# Side-chain replacements in a minibinder against a nuclear transport factor 2 family protein

The target is a nuclear transport factor 2 family protein from an Acidobacteriota bacterium.

Target sequence: MSRRATSARALLVVLLAGAAGGAAQEPSSAGAAADRAAEVLELERRIEAAVLRADTDFLDGVLASDFTYTHGDGWITGGAVLGVDHRAEWLASLSGRYSRREVDSQQVELHGDVAITMGRVRARSGGPPDEQRAFSFWYVRVYALRDGGWQYLSHRTVHGPVYED

Starting minibinder: MISEEADRILASMKASIRRAYEYFLELDERGADPLLLGRFAKAVIDSEDAYRQLYFLFDSEEFQEAVS

Modelled complex:
Amino acid sequence: MSRRATSARALLVVLLAGAAGGAAQEPSSAGAAADRAAEVLELERRIEAAVLRADTDFLDGVLASDFTYTHGDGWITGGAVLGVDHRAEWLASLSGRYSRREVDSQQVELHGDVAITMGRVRARSGGPPDEQRAFSFWYVRVYALRDGGWQYLSHRTVHGPVYED
Amino acid sequence: MISEEADRILASMKASIRRAYEYFLELDERGADPLLLGRFAKAVIDSEDAYRQLYFLFDSEEFQEAVS
Repeated sequence: MSRRATSARALLVVLLAGAAGGAAQEPSSAGAAADRAAEVLELERRIEAAVLRADTDFLDGVLASDFTYTHGDGWITGGAVLGVDHRAEWLASLSGRYSRREVDSQQVELHGDVAITMGRVRARSGGPPDEQRAFSFWYVRVYALRDGGWQYLSHRTVHGPVYED
Repeated sequence: MISEEADRILASMKASIRRAYEYFLELDERGADPLLLGRFAKAVIDSEDAYRQLYFLFDSEEFQEAVS
């Protein structure tokens, strides 16, 4: 039996804001950046769990009002160019959509009040077991710090291969 | 005509993105370093987004009126 999927590896990319402070300053700017990145990754973990459960109440509370979800378009391989859900369309799509989702290889870039994450999802579609299909995708997500909280602003994807379960 | 040039730009971008995507899939299937794969995937995703932005810009009435 092959090993289970590799444990998620989160790479924390910390952008250090140069802080020329007086004597005895804490290394708070590096710690603050690490804390922000950890907040975003924790939010993303909660979002992933909520997507799998179709917890639209939680998701409604964390999505930006201008949230967009760009599906992994097959246009490179002949599919349609337009695969963007806005907020309401995306939330409505979640019930029964996935039977499994696993995230790994996460990375975070902090740019002031914007956070960009990358990662890989290995997923299985919902529905009757004989109709479920395994798939994968890599994503780029954007979070914006608004009104004192991180909001999920966008998700963009490129499809990956099918991995063995 | 500007629409012909727009078509050439989009076709050239699509061809380059397709080649990058094919290579990315090859590396992903070979089990390349996930951190490098993530950076490659982001470049492909950003390129697709740039293509989509230009696709819709070139198709917009605002752009067509501005350059007609």

All structures and effects described here are computed predictions, and none has been confirmed by experiment.

## D to G at position 28

This replacement is predicted to weaken binding, so the starting sequence remains the working design. Binder D28 forms a salt bridge with target R120 and hydrogen bonds with target W138 and Y163. Glycine offers none of these, and the variant cannot be placed reliably.

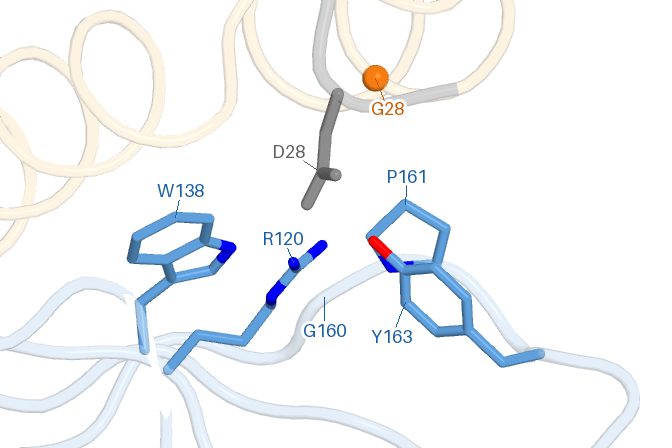
D to G at position 28 near target R120, W138 and Y163, with the old side chain gray, the new one orange and target residues blue. Each close-up shows one of several predicted models, with close polar atoms joined by dashes; the description keeps to bonds found in a majority of the models.

## D to M at position 28

Methionine here makes a far poorer predicted binder, again without a dependable pose. It supplies bulk but no charge, suggesting that target R120 calls for an acidic partner.

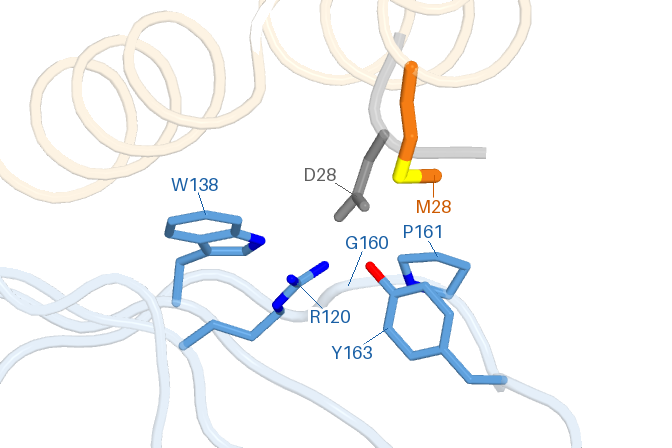
D to M at position 28, overlaid on the earlier pose near target R120 and Y163.

## P to E at position 34

Predicted binding weakens sharply, and the variant's placement is uncertain. Binder P34 only grazes target S105, R120 and W138, so lost contacts explain little. Proline may instead help shape the start of the second helix.

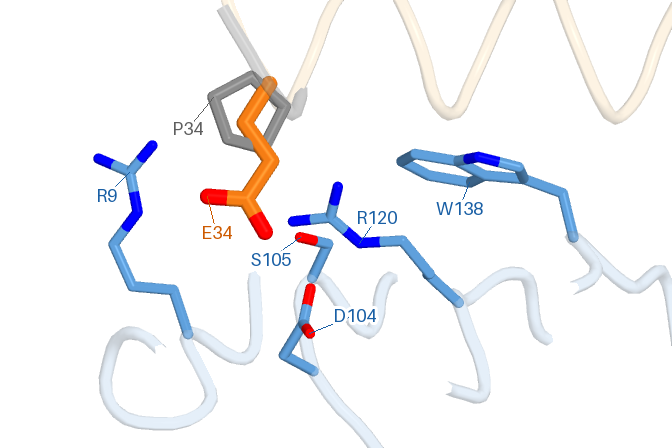
P to E at position 34, overlaid on the earlier pose near target S105, R120 and W138.

## F to L at position 24

The replacement is predicted to strengthen binding greatly, and this variant becomes the working design. Like phenylalanine, leucine rests against target W138. Binder L25 and D28 now pack against that ring too, while L37 leaves it. The smaller side chain probably lets the first helix settle more snugly.

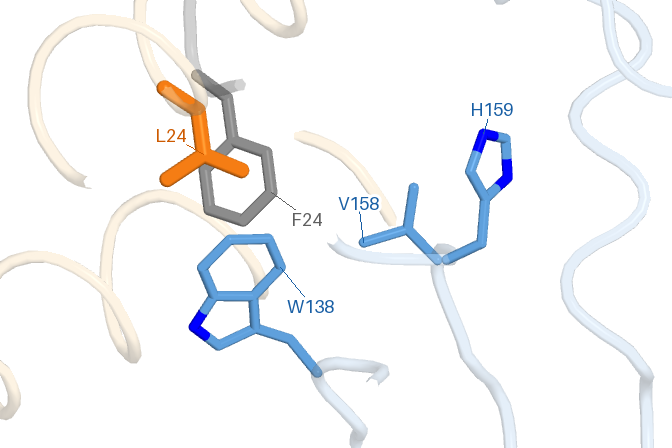
F to L at position 24 beside target W138, V158 and H159.

## D to E at position 28, E to S at position 48

This pair gives a poorer predicted binder and is dropped. Binder E28 keeps the bridge to target R120, and position 48 trades target I76 for W75. Binder L24 and L25 both leave target W138, a plausible source of the cost.

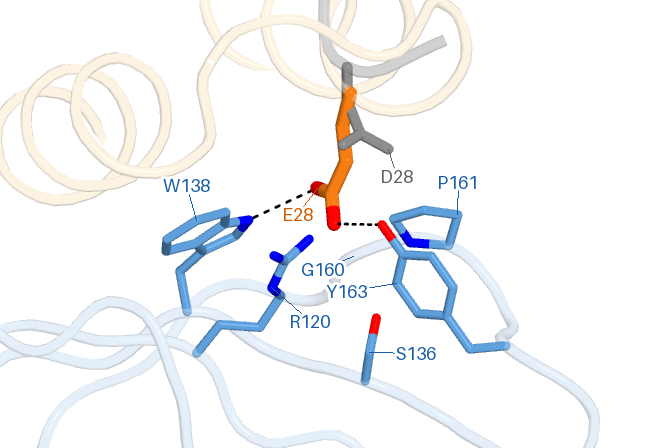
D to E at position 28 near target R120 and W138, with the old binder overlaid on the new pose.

## I to R at position 2, L to F at position 24, E to Y at position 48

Together these are predicted to weaken binding severely. Binder position 2 makes no lasting contact either way, and Y48 leaves target I76 for G72 and W75. Restoring phenylalanine undoes the earlier favorable replacement, and binder L25 loses target W138, though the other changes may share the blame.

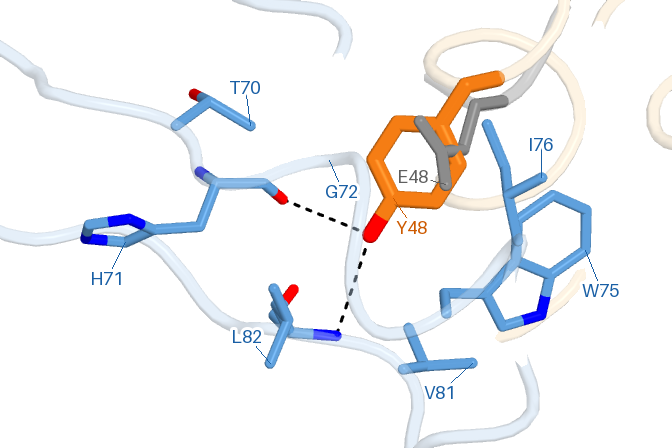
E to Y at position 48 near target G72, W75 and I76.

## D to E at position 28

On its own, this replacement makes a poorer predicted binder. Glutamate keeps target R120 and Y163 and adds a hydrogen bond to W138, but binder L24 and L25 again lose that ring. In this setting, the longer acid seems to disturb its neighbors' packing.

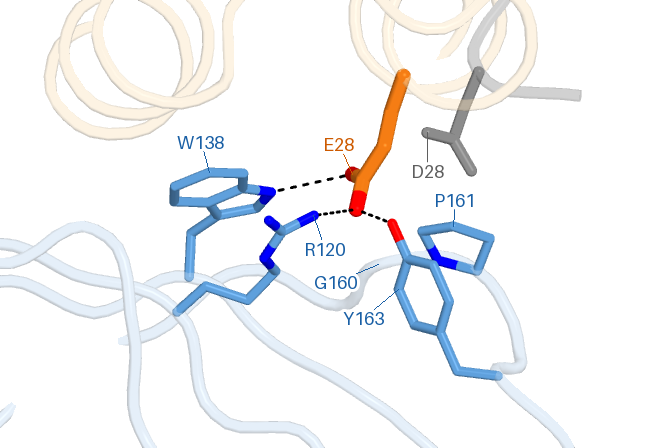
D to E at position 28 among target R120, W138, P161 and Y163.

## D to W at position 28

Tryptophan is predicted to weaken binding greatly, and no trustworthy pose emerges. As with glycine and methionine, the acid that pairs with target R120 is gone, and the large ring may also crowd the site.

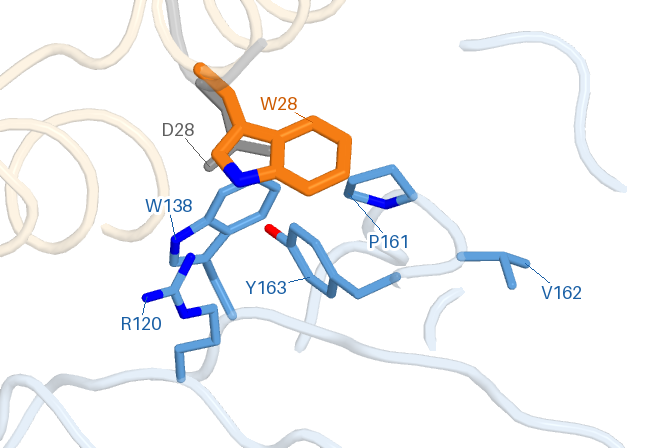
D to W at position 28, overlaid on the earlier pose near target R120 and W138.

## K to N at position 14, Y to E at position 21

The variant is a poorer predicted binder. Binder K14 lies against target I76, whereas asparagine only brushes T77. At position 21, glutamate still touches target V158 but loses tyrosine's hydrogen bond to the H159 backbone. Either loss could matter, as could the departure of binder L24 and L25 from target W138.

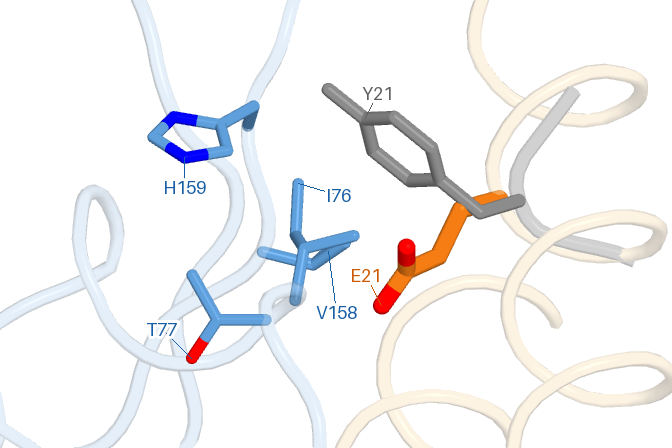
Y to E at position 21 near target T77, V158 and H159.

## R to K at position 18, R to Q at position 52

Predicted binding is much weaker, with no reliable pose. Binder R18 donates a hydrogen bond to the target I76 backbone, while R52 only skims target D73 and W75. Removing a positive charge near D73 might hurt, but the two effects cannot be separated.

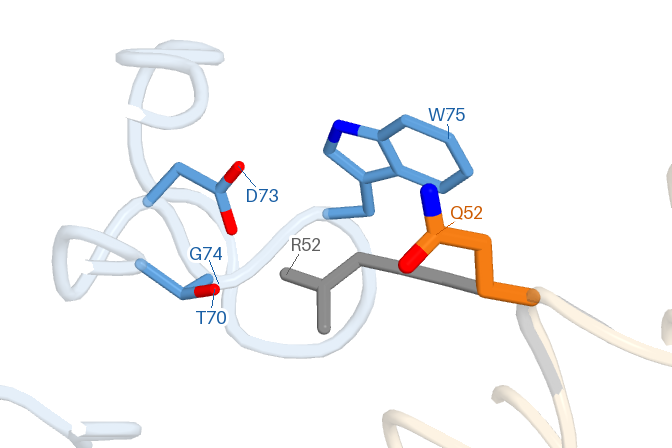
R to Q at position 52, overlaid on the earlier pose near target D73 and W75.

## L to F at position 35, G to A at position 38

These replacements are predicted to strengthen binding, and both enter the working design. Binder F35 retains leucine's packing against target S105 and Q107, along with the backbone hydrogen bond to Q107. Where glycine made only glancing contact, A38 rests on target G119. Its methyl may fill a small gap, and alanine also favors a helix, but neither change is tested alone.

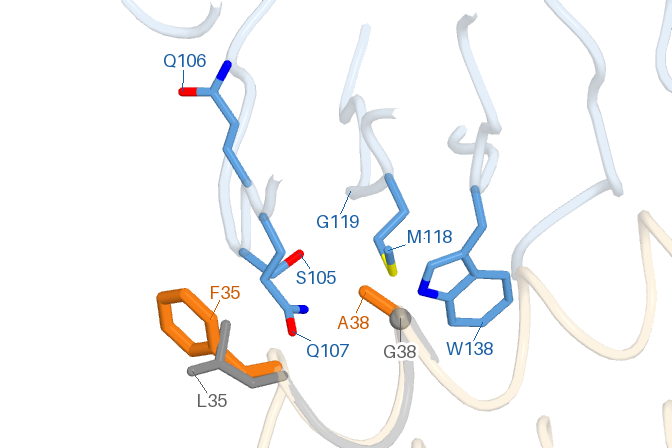
L to F at position 35 and G to A at position 38 near target S105, Q107 and G119.

## R to K at position 18, D to E at position 28, E to Q at position 48

The combination is a better predicted binder and becomes the working design. Binder K18 stays against target I76 but loses arginine's backbone hydrogen bond. Binder E28 holds target R120 and Y163 and adds P161, this time without displacing the leucines from W138. Binder Q48 gives up target W75 and gains a hydrogen bond to the T157 backbone, which its amide is equipped to donate. Since E28 alone was unfavorable earlier, its effect may depend on its surroundings.

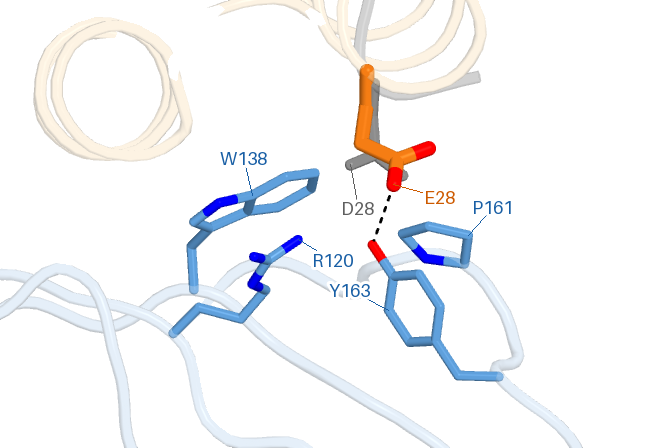
D to E at position 28 beside target R120, W138, P161 and Y163.

## F to V at position 35, Q to I at position 48

This variant is a much poorer predicted binder. Binder V35 keeps target Q107 but no longer reaches S105. Binder I48 touches target W75, I76 and V158 but cannot hydrogen bond to T157. The added hydrophobic contact apparently fails to offset these losses.

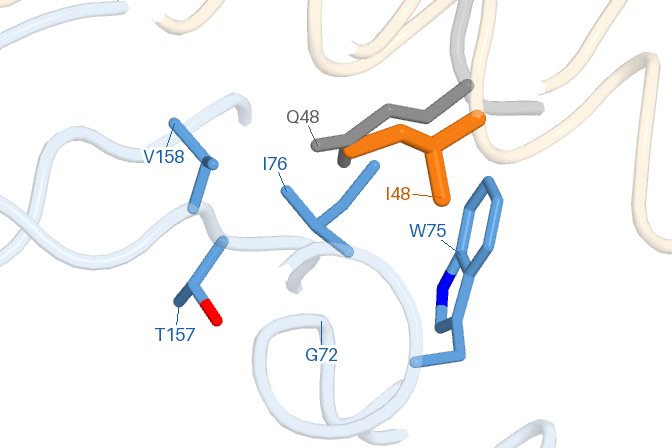
Q to I at position 48 near target W75, I76, T157 and V158.

## L to Q at position 24

Glutamine here is predicted to weaken binding substantially. It makes only faint contact with target W138, V158 and H159. Binder L25 also loses target W138, and binder A38 loses target G119. A polar amide seems a poor substitute for leucine against the tryptophan ring.

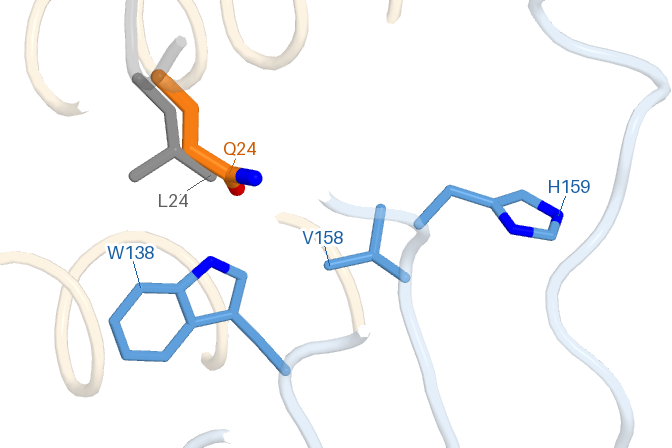
L to Q at position 24 near target W138, V158 and H159.

## L to M at position 24, Y to E at position 51

The pair is predicted to weaken binding. Binder M24 still packs against target W138, while position 51 exchanges aromatic packing on target W75 for a hydrogen bond. Losing that ring contact may be costly, as may methionine's flexibility.

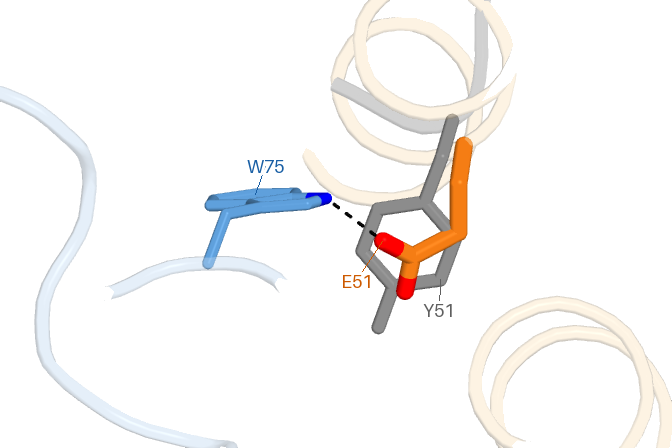
Y to E at position 51 beside target W75.

## A to G at position 38, I to K at position 45, Q to R at position 48

A far poorer predicted binder results, with no credible pose. Binder I45 normally sits among target W138, Y139, V140, R156, T157 and V158, where lysine would likely bury a charge near R156. The variant also removes the methyl against target G119 and the amide that bonds to T157, so no single cause stands out.

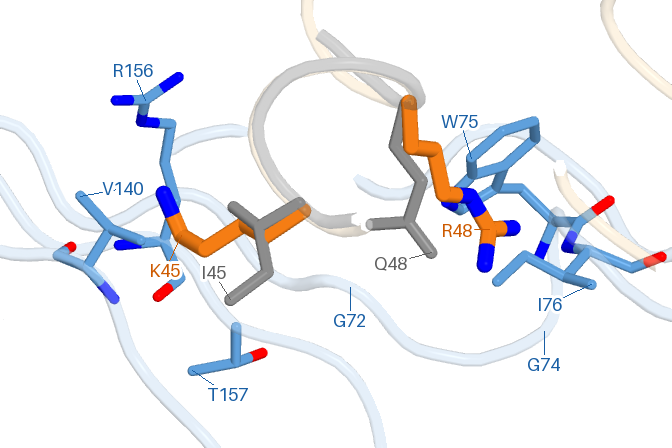
I to K at position 45 and Q to R at position 48, overlaid on the earlier pose near target I76, V140 and R156.

## K to F at position 42, I to E at position 45

These replacements are predicted to weaken binding greatly. Binder F42 keeps target M118 and V140 and adds I116. Binder E45 gains a salt bridge with target R156 but loses W138, Y139 and T157. The bridge probably cannot repay the lost hydrophobic packing, though F42 may also contribute.

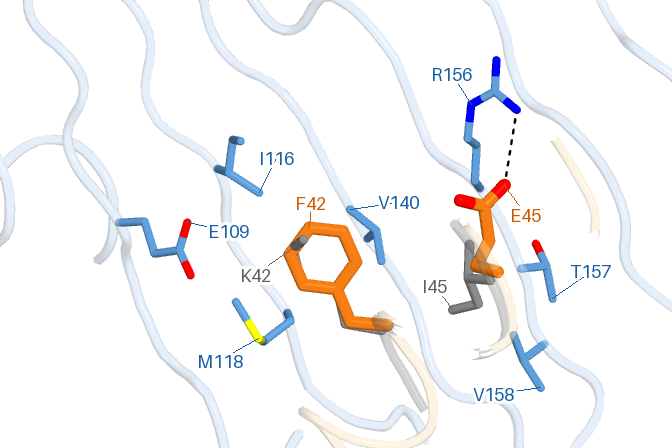
K to F at position 42 and I to E at position 45 near target M118, V140 and R156.

## What the predictions favor

The best design carries K18, L24, E28, F35, A38 and Q48. It is a far better predicted binder than the start, with a confidently modelled interface.

Final sequence: MISEEADRILASMKASIKRAYEYLLELEERGADPFLLARFAKAVIDSQDAYRQLYFLFDSEEFQEAVS

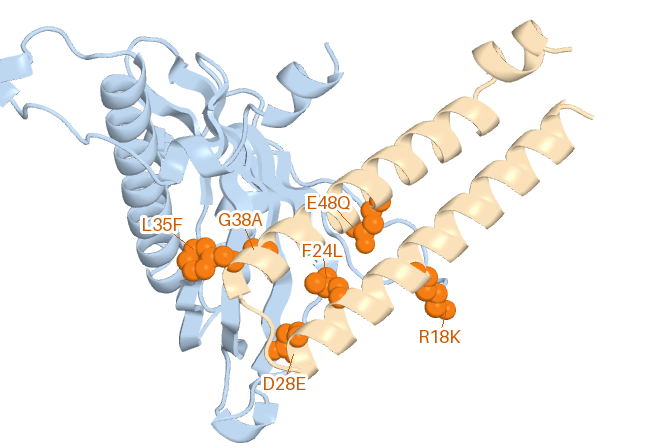
The final complex, with the target pale blue, the binder pale orange and side chains that differ from the start as orange spheres.

The clearest preferences lie around target W138. The predictions favor leucine at binder position 24, with L25 sharing the ring, and an acid at 28 to meet target R120 and Y163. Aspartate or glutamate can serve, depending on the rest of the sequence.

On the binder's second helix, they favor keeping P34, with F35 against target S105 and Q107 and a small A38 over target G119. Binder I45 supplies hydrophobic packing across the target's strands, and Q48 a hydrogen bond to the T157 backbone. Binder Y21 and Y51 contact target V158 and W75 respectively, while binder D46 and D49 pair with target R156. Apart from P34, these rest on combined replacements or modelled contacts alone.

The predictions argue against removing the acid at 28, placing phenylalanine or glutamine at 24, or putting glutamate at 34. Less directly, they disfavor a charge at 45 and the loss of either tyrosine.